A minibinder for an HTH asnC-type protein

The target is an HTH asnC-type domain-containing protein from Sphingomonadaceae. Its binding site consists mainly of strands, with neighbouring loops and part of a helix.

Target sequence: MSSDILDDLNRAIIAALQENPSRTNKDIGETLGVSEPTVANRIRALEDANILRVMMQRDMHALGYSVFALVDLNVEGRTPENVAEDLAKLDACTSVSVAMSSPDIFANINAPDGAALQRIVDEQIAKIEGIASYEVNTALEIVKLDPRFGKLGSE

Starting binder, 75 residues: SPEAEREMQAIEDRLKEHLGGDPRLLSARIRPLRDVKGRIRLLVVFLFERKGELVRFVAFVDEDGDVTVFRLPPQ

The two are predicted to dock like this:
């Protein structure tokens, strides 16, 4: 697993997922001539190394999620890092980032519809201790730009 | 930094291609962030004008070059 995580197979897997994040491990394996467990292990390794974050988007698209929100948050009484860790545990939360200035935290939230988004906000996010304020910004679209994954090995 | 400036230019170029219609960049503001594991991430707020309308994007750029962009309503 070893000394070069971006070998030819991992690059091909990344390229397949960049092209269509909804592809199953079985389909990828059939296309690339490797077993489904091999693809699964490789994807897990890429995720563990924080190289690949496609798995959540692939699963969300296949389940019909159509609402994407950026939530910015200000923290009081707790560290932003501790609040961010709590946010990261939410199933609907695909990314959490901590800033050096206000707003303190940015969280990316996926939901199947606006009602589900509101429930996530009211029942999960708002219940986290230390959140002083937040603003929910529903995205009009998401533009996936991933110019480097398919090219990291060629350099 | 020069690396961040090149990354921002590449993202800008891709967003212009995505929009079409000869968009003009009005501003791009970079803010450093950290994820929960402490890794550096950039937040870039792009504001474009296209055919007399404002278009706003918020881009998250990870250390490994993975970029996720949200198109938000103009402020």
């Amino acid at each position: 697993m070893s000394s070069d995580i971006l070998d030819d197979l991992n690059r091909a897997i990344i390229a397949a997922l960049q092209e269509n994040p909804s592809r199953t491990n079985k389909d990828i394996g059939e296309t690339l001539g490797v077993s489904e467990p091999t693809v699964a292990n490789r994807i897990r390794a890429l995720e563990d190394a924080n190289i690949l974050r496609v798995m959540m988007q692939r699963d969300m698209h296949a389940l019909g999620y159509s609402v994407f929100a950026l939530v910015d948050l200000n923290v009081e009484g707790r560290t932003p890092e501790n609040v961010a860790e709590d946010l990261a545990k939410l199933d609907a939360c695909t990314s959490v980032s901590v800033a050096m200035s206000s707003p303190d935290i940015f969280a990316n939230i996926n939901a199947p519809d606006g009602a589900a988004l509101q429930r996530i906000v009211d029942e999960q996010i708002a219940k986290i201790e230390g959140i002083a304020s937040y603003e929910v910004n529903t995205a009009l679209e998401i533009v996936k730009l991933d110019p480097r994954f398919g090219k990291l090995g060629s350099e | 930094s020069p690396e961040a400036e090149r990354e921002m230019q590449a993202i800008e170029d891709r967003l212009k291609e995505h929009l079409g219609g000869d968009p003009r960049l009005l501003s791009a503001r970079i803010r450093p962030l950290r994820d929960v594991k402490g890794r550096i991430r950039l937040l870039v707020v792009f504001l474009f004008e296209r055919k007399g309308e404002l278009v706003r994007f918020v881009a998250f750029v990870d250390e490994d070059g993975d970029v996720t962009v949200f198109r938000l309503p103009p402020q």

Every structure and binding outcome here is computed, and none is measured. At the start, binder strand 5 pairs with the target backbone between L140 and L145, while binder strand 2 pairs at target V98. Each variant is compared with its parent, the best design so far, and all substitutions are in the binder.

1. What does G65E do in strand 5? Predicted affinity is about the same, so the parent stays. The glycine has no consistent partner, and the glutamate only grazes target K151, forming no salt bridge despite their opposite charges. New contacts from binder I11 to target L145 and from binder T68 to target K144 bring no evident benefit.

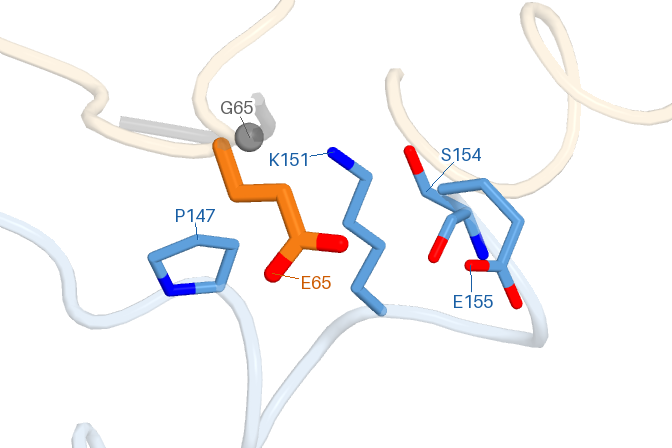
G65E near target P147 and K151, with the old binder overlaid on the new pose; the old side chain is gray, the new one orange and target residues blue. Throughout, dashed lines are the polar contacts of just the one model drawn; the discussion ignores those that don't recur across predictions.

2. How does F70L, further along strand 5, fare? Predicted affinity is higher, and this variant becomes the parent. Leucine keeps the nonpolar contacts with target A139 and I142 but gives up N108. Elsewhere, binder R31 gains hydrogen bonds to target S101, and binder F60 leaves target F106. Leucine may let the binder settle differently, though the local contacts do not explain the gain.

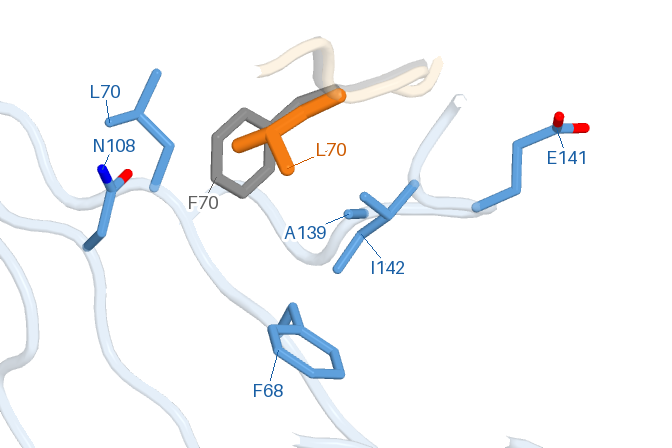
F70L among target F68, N108, A139 and I142.

3. What follows from R31Y in strand 1? The variant has lower predicted affinity and is set aside. Arginine hydrogen-bonds to the target loop at S101 and S102 and rests against F106, whereas tyrosine keeps only the F106 contact. The lost bonds need not be the cause, since a broad, rigid ring may simply fit poorly beside this loop.

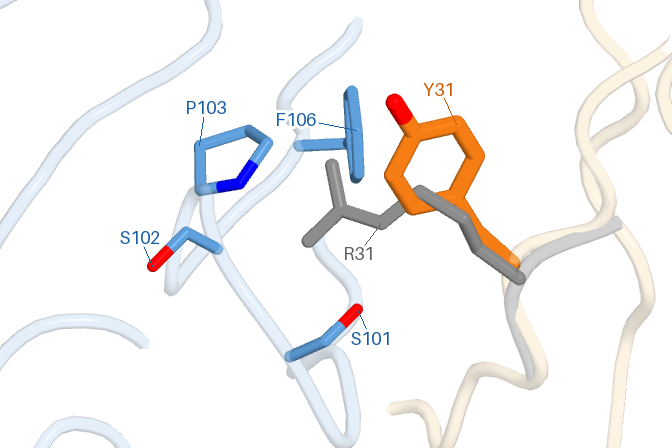
R31Y beside target S101, S102 and F106, with the old binder overlaid on the new pose.

4. Does D35A in strand 2 make a difference? It gives higher predicted affinity and is carried forward. Both side chains only brush target V96 and S97, but their neighbours engage more closely. Binder R34 gains a salt bridge to target E81, and binder V36 gains packing against target E85 and a backbone hydrogen bond with V96. Some contacts disappear, including the bond from binder R41 to target S97. Aspartate is a poor strand former, so removing it plausibly helps this strand pair with the target.

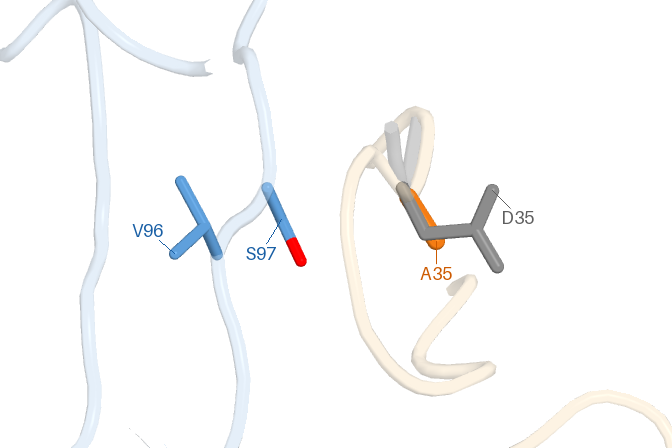
D35A next to target V96 and S97.

5. What happens with L43A/V69A/L70W? Predicted affinity is higher, and all three substitutions pass into the parent. Like the leucine, binder W70 meets target F68, A139 and I142, but its larger ring also reaches target A69, L70 and N108. Binder A43 largely withdraws from target F106, and binder A69 stops packing against target V143 while keeping the backbone bond. Tryptophan's coverage of a mostly nonpolar patch is a likely contributor, but the variant does not separate the three effects.

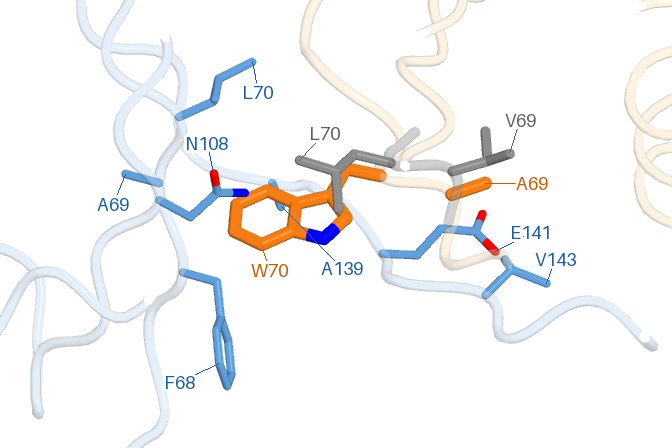
L70W and V69A with target F68, A69, L70, N108, A139 and V143.

6. How does E7L/L15G/L33K compare? Predicted affinity is far lower, and the parent stands. The complex cannot be modelled reliably, so only the old contacts offer clues. Binder E7 skims target F149, binder L15 lies against target L145, and binder L33 covers target S97, A99 and F106. Glycine could destabilize helix 1, and lysine would bring charge to a largely nonpolar patch, but neither can be singled out.

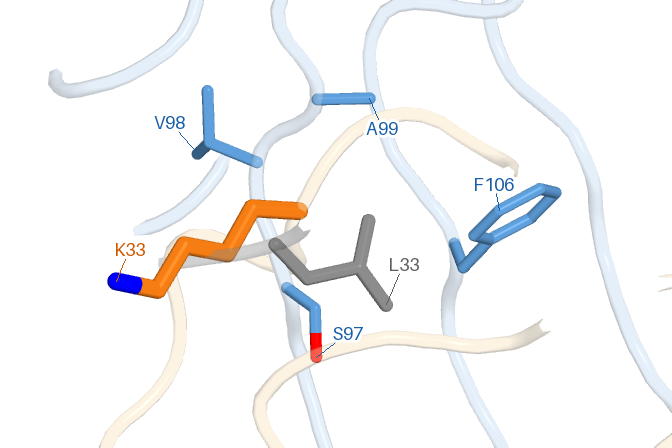
L33K near target S97, A99 and F106, with the variant overlaid on the parent's pose.

7. What is the effect of I11S in helix 1? Predicted affinity hardly moves, and the substitution is not kept. Isoleucine contacts target F149, while the small, polar serine just reaches L145. Binder A10 and V67 also lose target F149, and binder P73 loses target L140, as binder A69 picks up target L145. This suggests that packing on F149 is dispensable or can be offset.

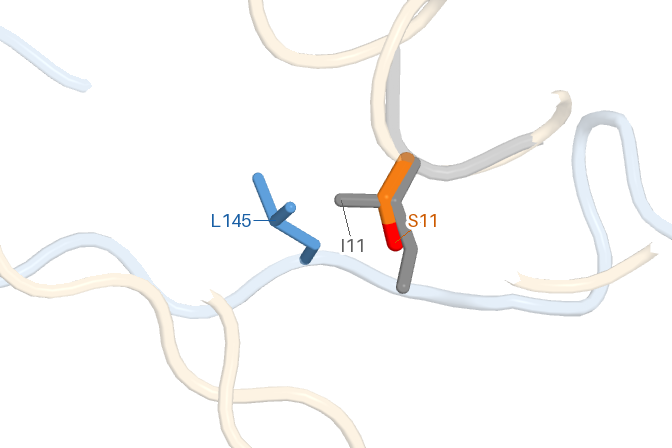
I11S beside target L145, with the old binder overlaid on the new pose.

8. Where does R34K/V36L/A69I rank? It falls below the parent in predicted affinity and is dropped. Binder K34 retains the backbone bond to target V98 but loses arginine's salt bridge with E81. Binder L36 adds contacts with target E81 and V98, and binder I69 adds packing against target V143, while binder A10, I11 and V67 leave target F149. The missing salt bridge or crowding by the larger side chains could be responsible.

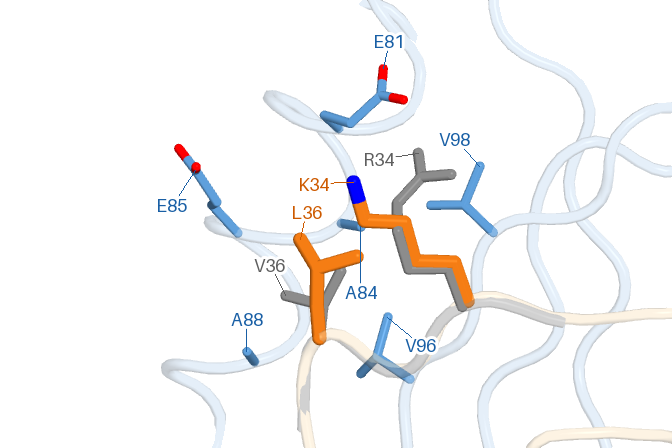
V36L and R34K with target E81, A84, E85, V96 and V98.

9. Does D62L in strand 4 change anything? Predicted affinity is essentially unchanged, so the parent remains. Neither aspartate nor leucine holds a lasting contact with the target, which probably explains why trading a charge for a nonpolar group matters so little here.

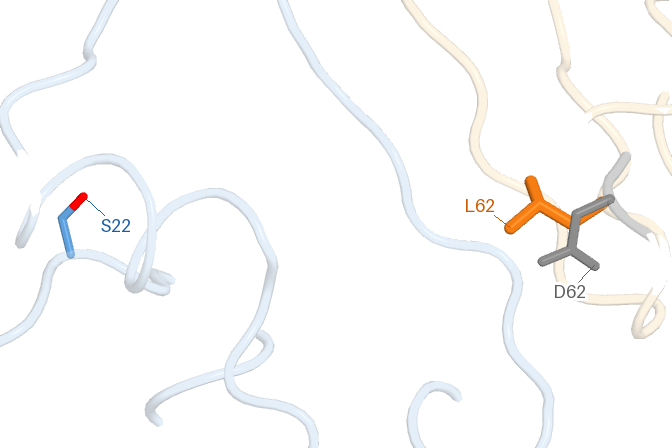
D62L shown with target S22.

10. What comes of V67F in strand 5? The result is lower predicted affinity, and valine stays. Both residues pack against target L145 and hydrogen-bond to its backbone, but phenylalanine loses target F149, as do binder A10 and I11. Since I11S sheds those contacts without a clear cost, a poor fit of the bulky ring seems the likelier reason.

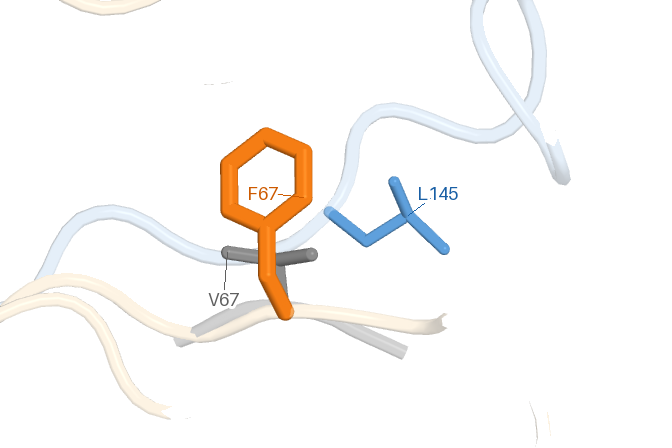
V67F beside target L145, with the old binder overlaid on the new pose.

11. How does the design respond to L33W, in the loop before strand 2? Its predicted affinity is lower, so leucine is retained. Tryptophan touches the same target residues, S97, A99 and F106. Around it, binder R31 loses its bond to the backbone of target S101 and gains a salt bridge with D72, and binder A10 and I11 leave target F149. These shifts suggest that the large ring fits only by disturbing the wider interface.

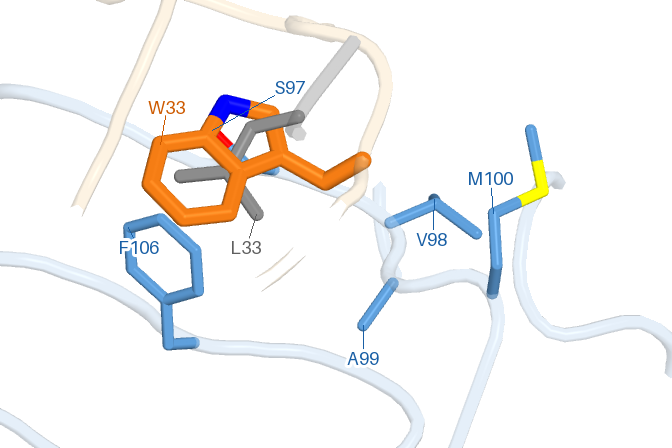
L33W against target S97, A99 and F106.

12. What does R31I do? Predicted affinity stays level, and the parent is unchanged. Isoleucine cannot make arginine's hydrogen bonds to the backbone of target S101, S102 and P103, but it keeps F106 and adds A99. Binder R29 and P32 now bond to the target backbone at S102 and M100, respectively, which may compensate.

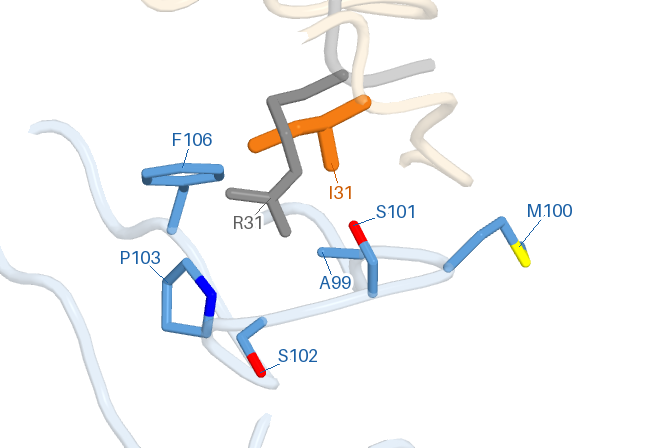
R31I with target A99, F106 and the loop from M100 to P103.

13. What is the outcome of R56S/L72D/P73D? Predicted affinity is much lower, and none of the substitutions is kept. Binder S56 lacks arginine's hydrogen bond to target N137. Binder D72 still touches N137 but loses leucine's contacts with target L70 and A139, while binder D73 remains against target L140. Binder W70 also loses target L70. Carboxylates are costly to strip of water against nonpolar groups, which may explain part of this combined loss.

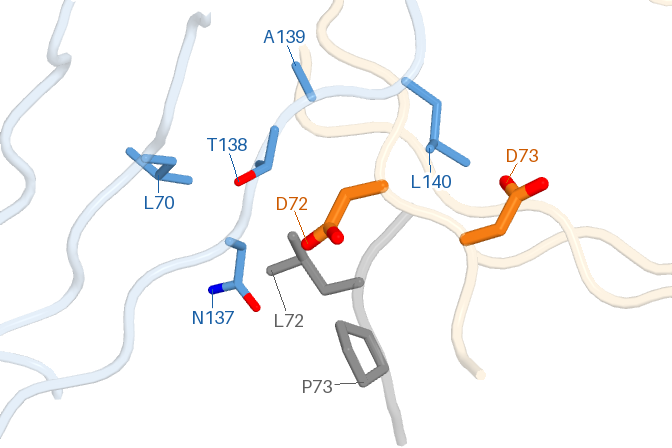
L72D and P73D near target L70, N137, A139 and L140.

14. How does D66N/A69V/W70F perform? It has lower predicted affinity, leaving the parent in place. Binder residue 66 only grazes target P147 either way, and binder V69 adds packing against target L145. Binder F70 keeps target A139 and I142 but no longer reaches target F68, A69, L70 or N108, and binder L72 loses target A139. The smaller ring is the likeliest cause, although it is not tested alone here.

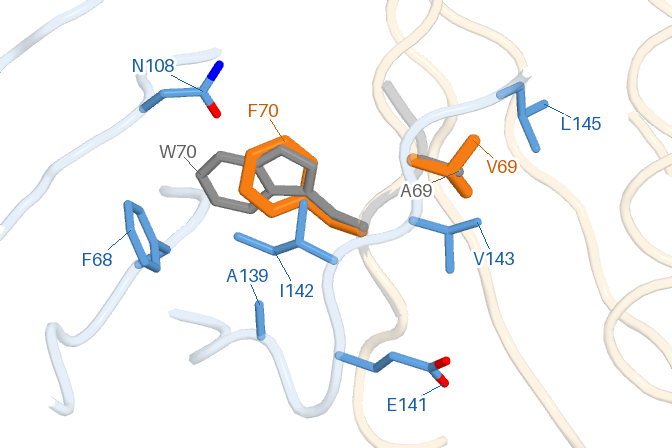
W70F and A69V with target F68, N108, A139, I142 and L145.

15. What about R31K? Predicted affinity is similar to the parent's, and arginine stays. Lysine hydrogen-bonds to target S101 and S102 and lies against F106, though it misses P103. Its long, flexible chain and positive tip appear to do much the same job.

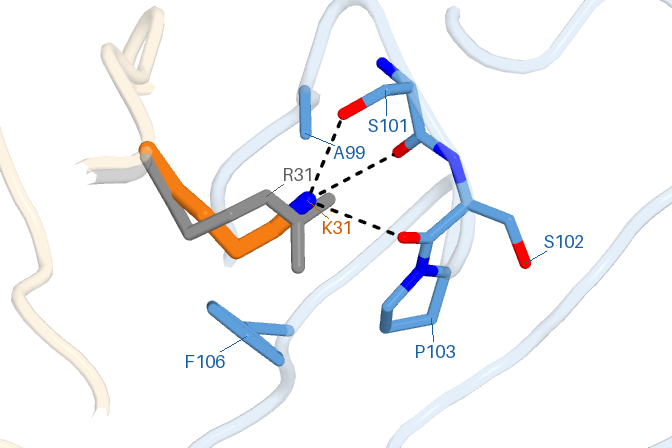
R31K beside target S101, S102, P103 and F106.

16. What results from L33I/F60N/R71N? Predicted affinity is far lower, with no dependable model of the complex, and the variant is discarded. In the parent, binder L33 covers target S97, A99 and F106, and binder F60 meets target L70. Binder R71 lies along target L140 and E141, bonding to their backbone and forming a salt bridge with E141. Short, neutral asparagines would remove nonpolar surface and that charge pair, while isoleucine alters the shape at 33, but their separate effects are unknown.

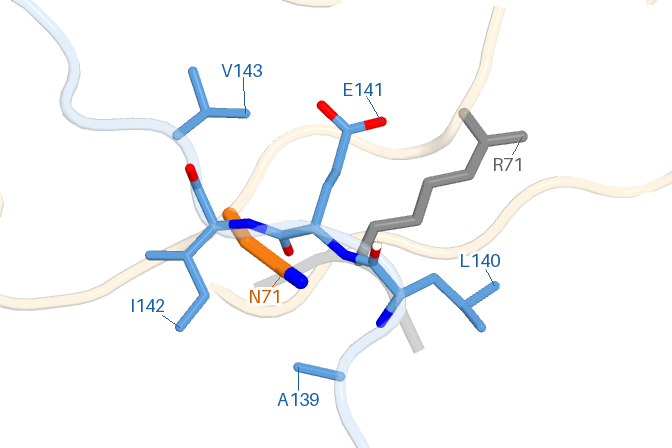
R71N near target L140 and E141, with the variant overlaid on the parent's pose.

The best design overall is variant 5, which differs from the start by D35A/L43A/V69A/F70W. Its predicted affinity is far higher than the starting binder's, and its interface is modelled with confidence.

Final binder: SPEAEREMQAIEDRLKEHLGGDPRLLSARIRPLRAVKGRIRLAVVFLFERKGELVRFVAFVDEDGDVTAWRLPPQ

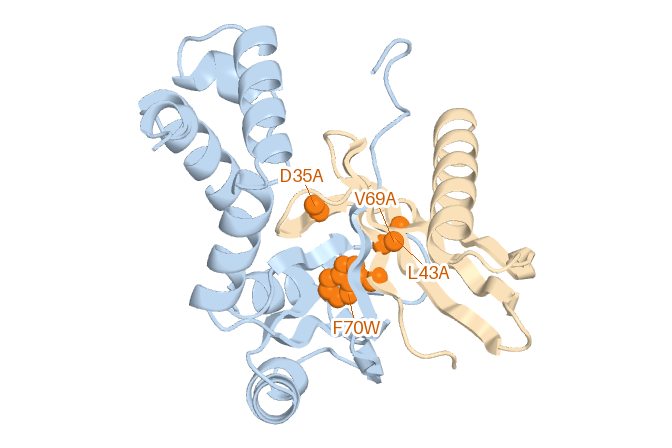
The whole final complex, with the target pale blue, the binder pale orange and side chains that differ from the start as orange spheres.

The predictions favor a binder that pairs with two stretches of target backbone. Binder residues 67, 69 and 71 bond along target L140 to L145, while binder residues 34, 36 and 37 bond to target V96 and V98. Alanine is preferred to aspartate at binder position 35, and arginines at 34 and 71 complement target E81 and E141.

Between these strands, the favored side chains are nonpolar. Binder W70 spans the patch around target F68, L70 and I142, supported by binder F60 and L72, although the evidence for these residues and both arginines comes from combined substitutions. Single substitutions favor leucine over phenylalanine at binder position 70, leucine over tryptophan at 33, and valine over phenylalanine at 67. Position 31 accepts arginine, lysine or isoleucine, and 11, 62 and 65 tolerate the changes tried.

The predictions argue against the bulky aromatic rings tried at binder positions 31, 33 and 67. They most strongly disfavor combinations that put charged or polar groups in place of the nonpolar side chains at 33, 60 or 72.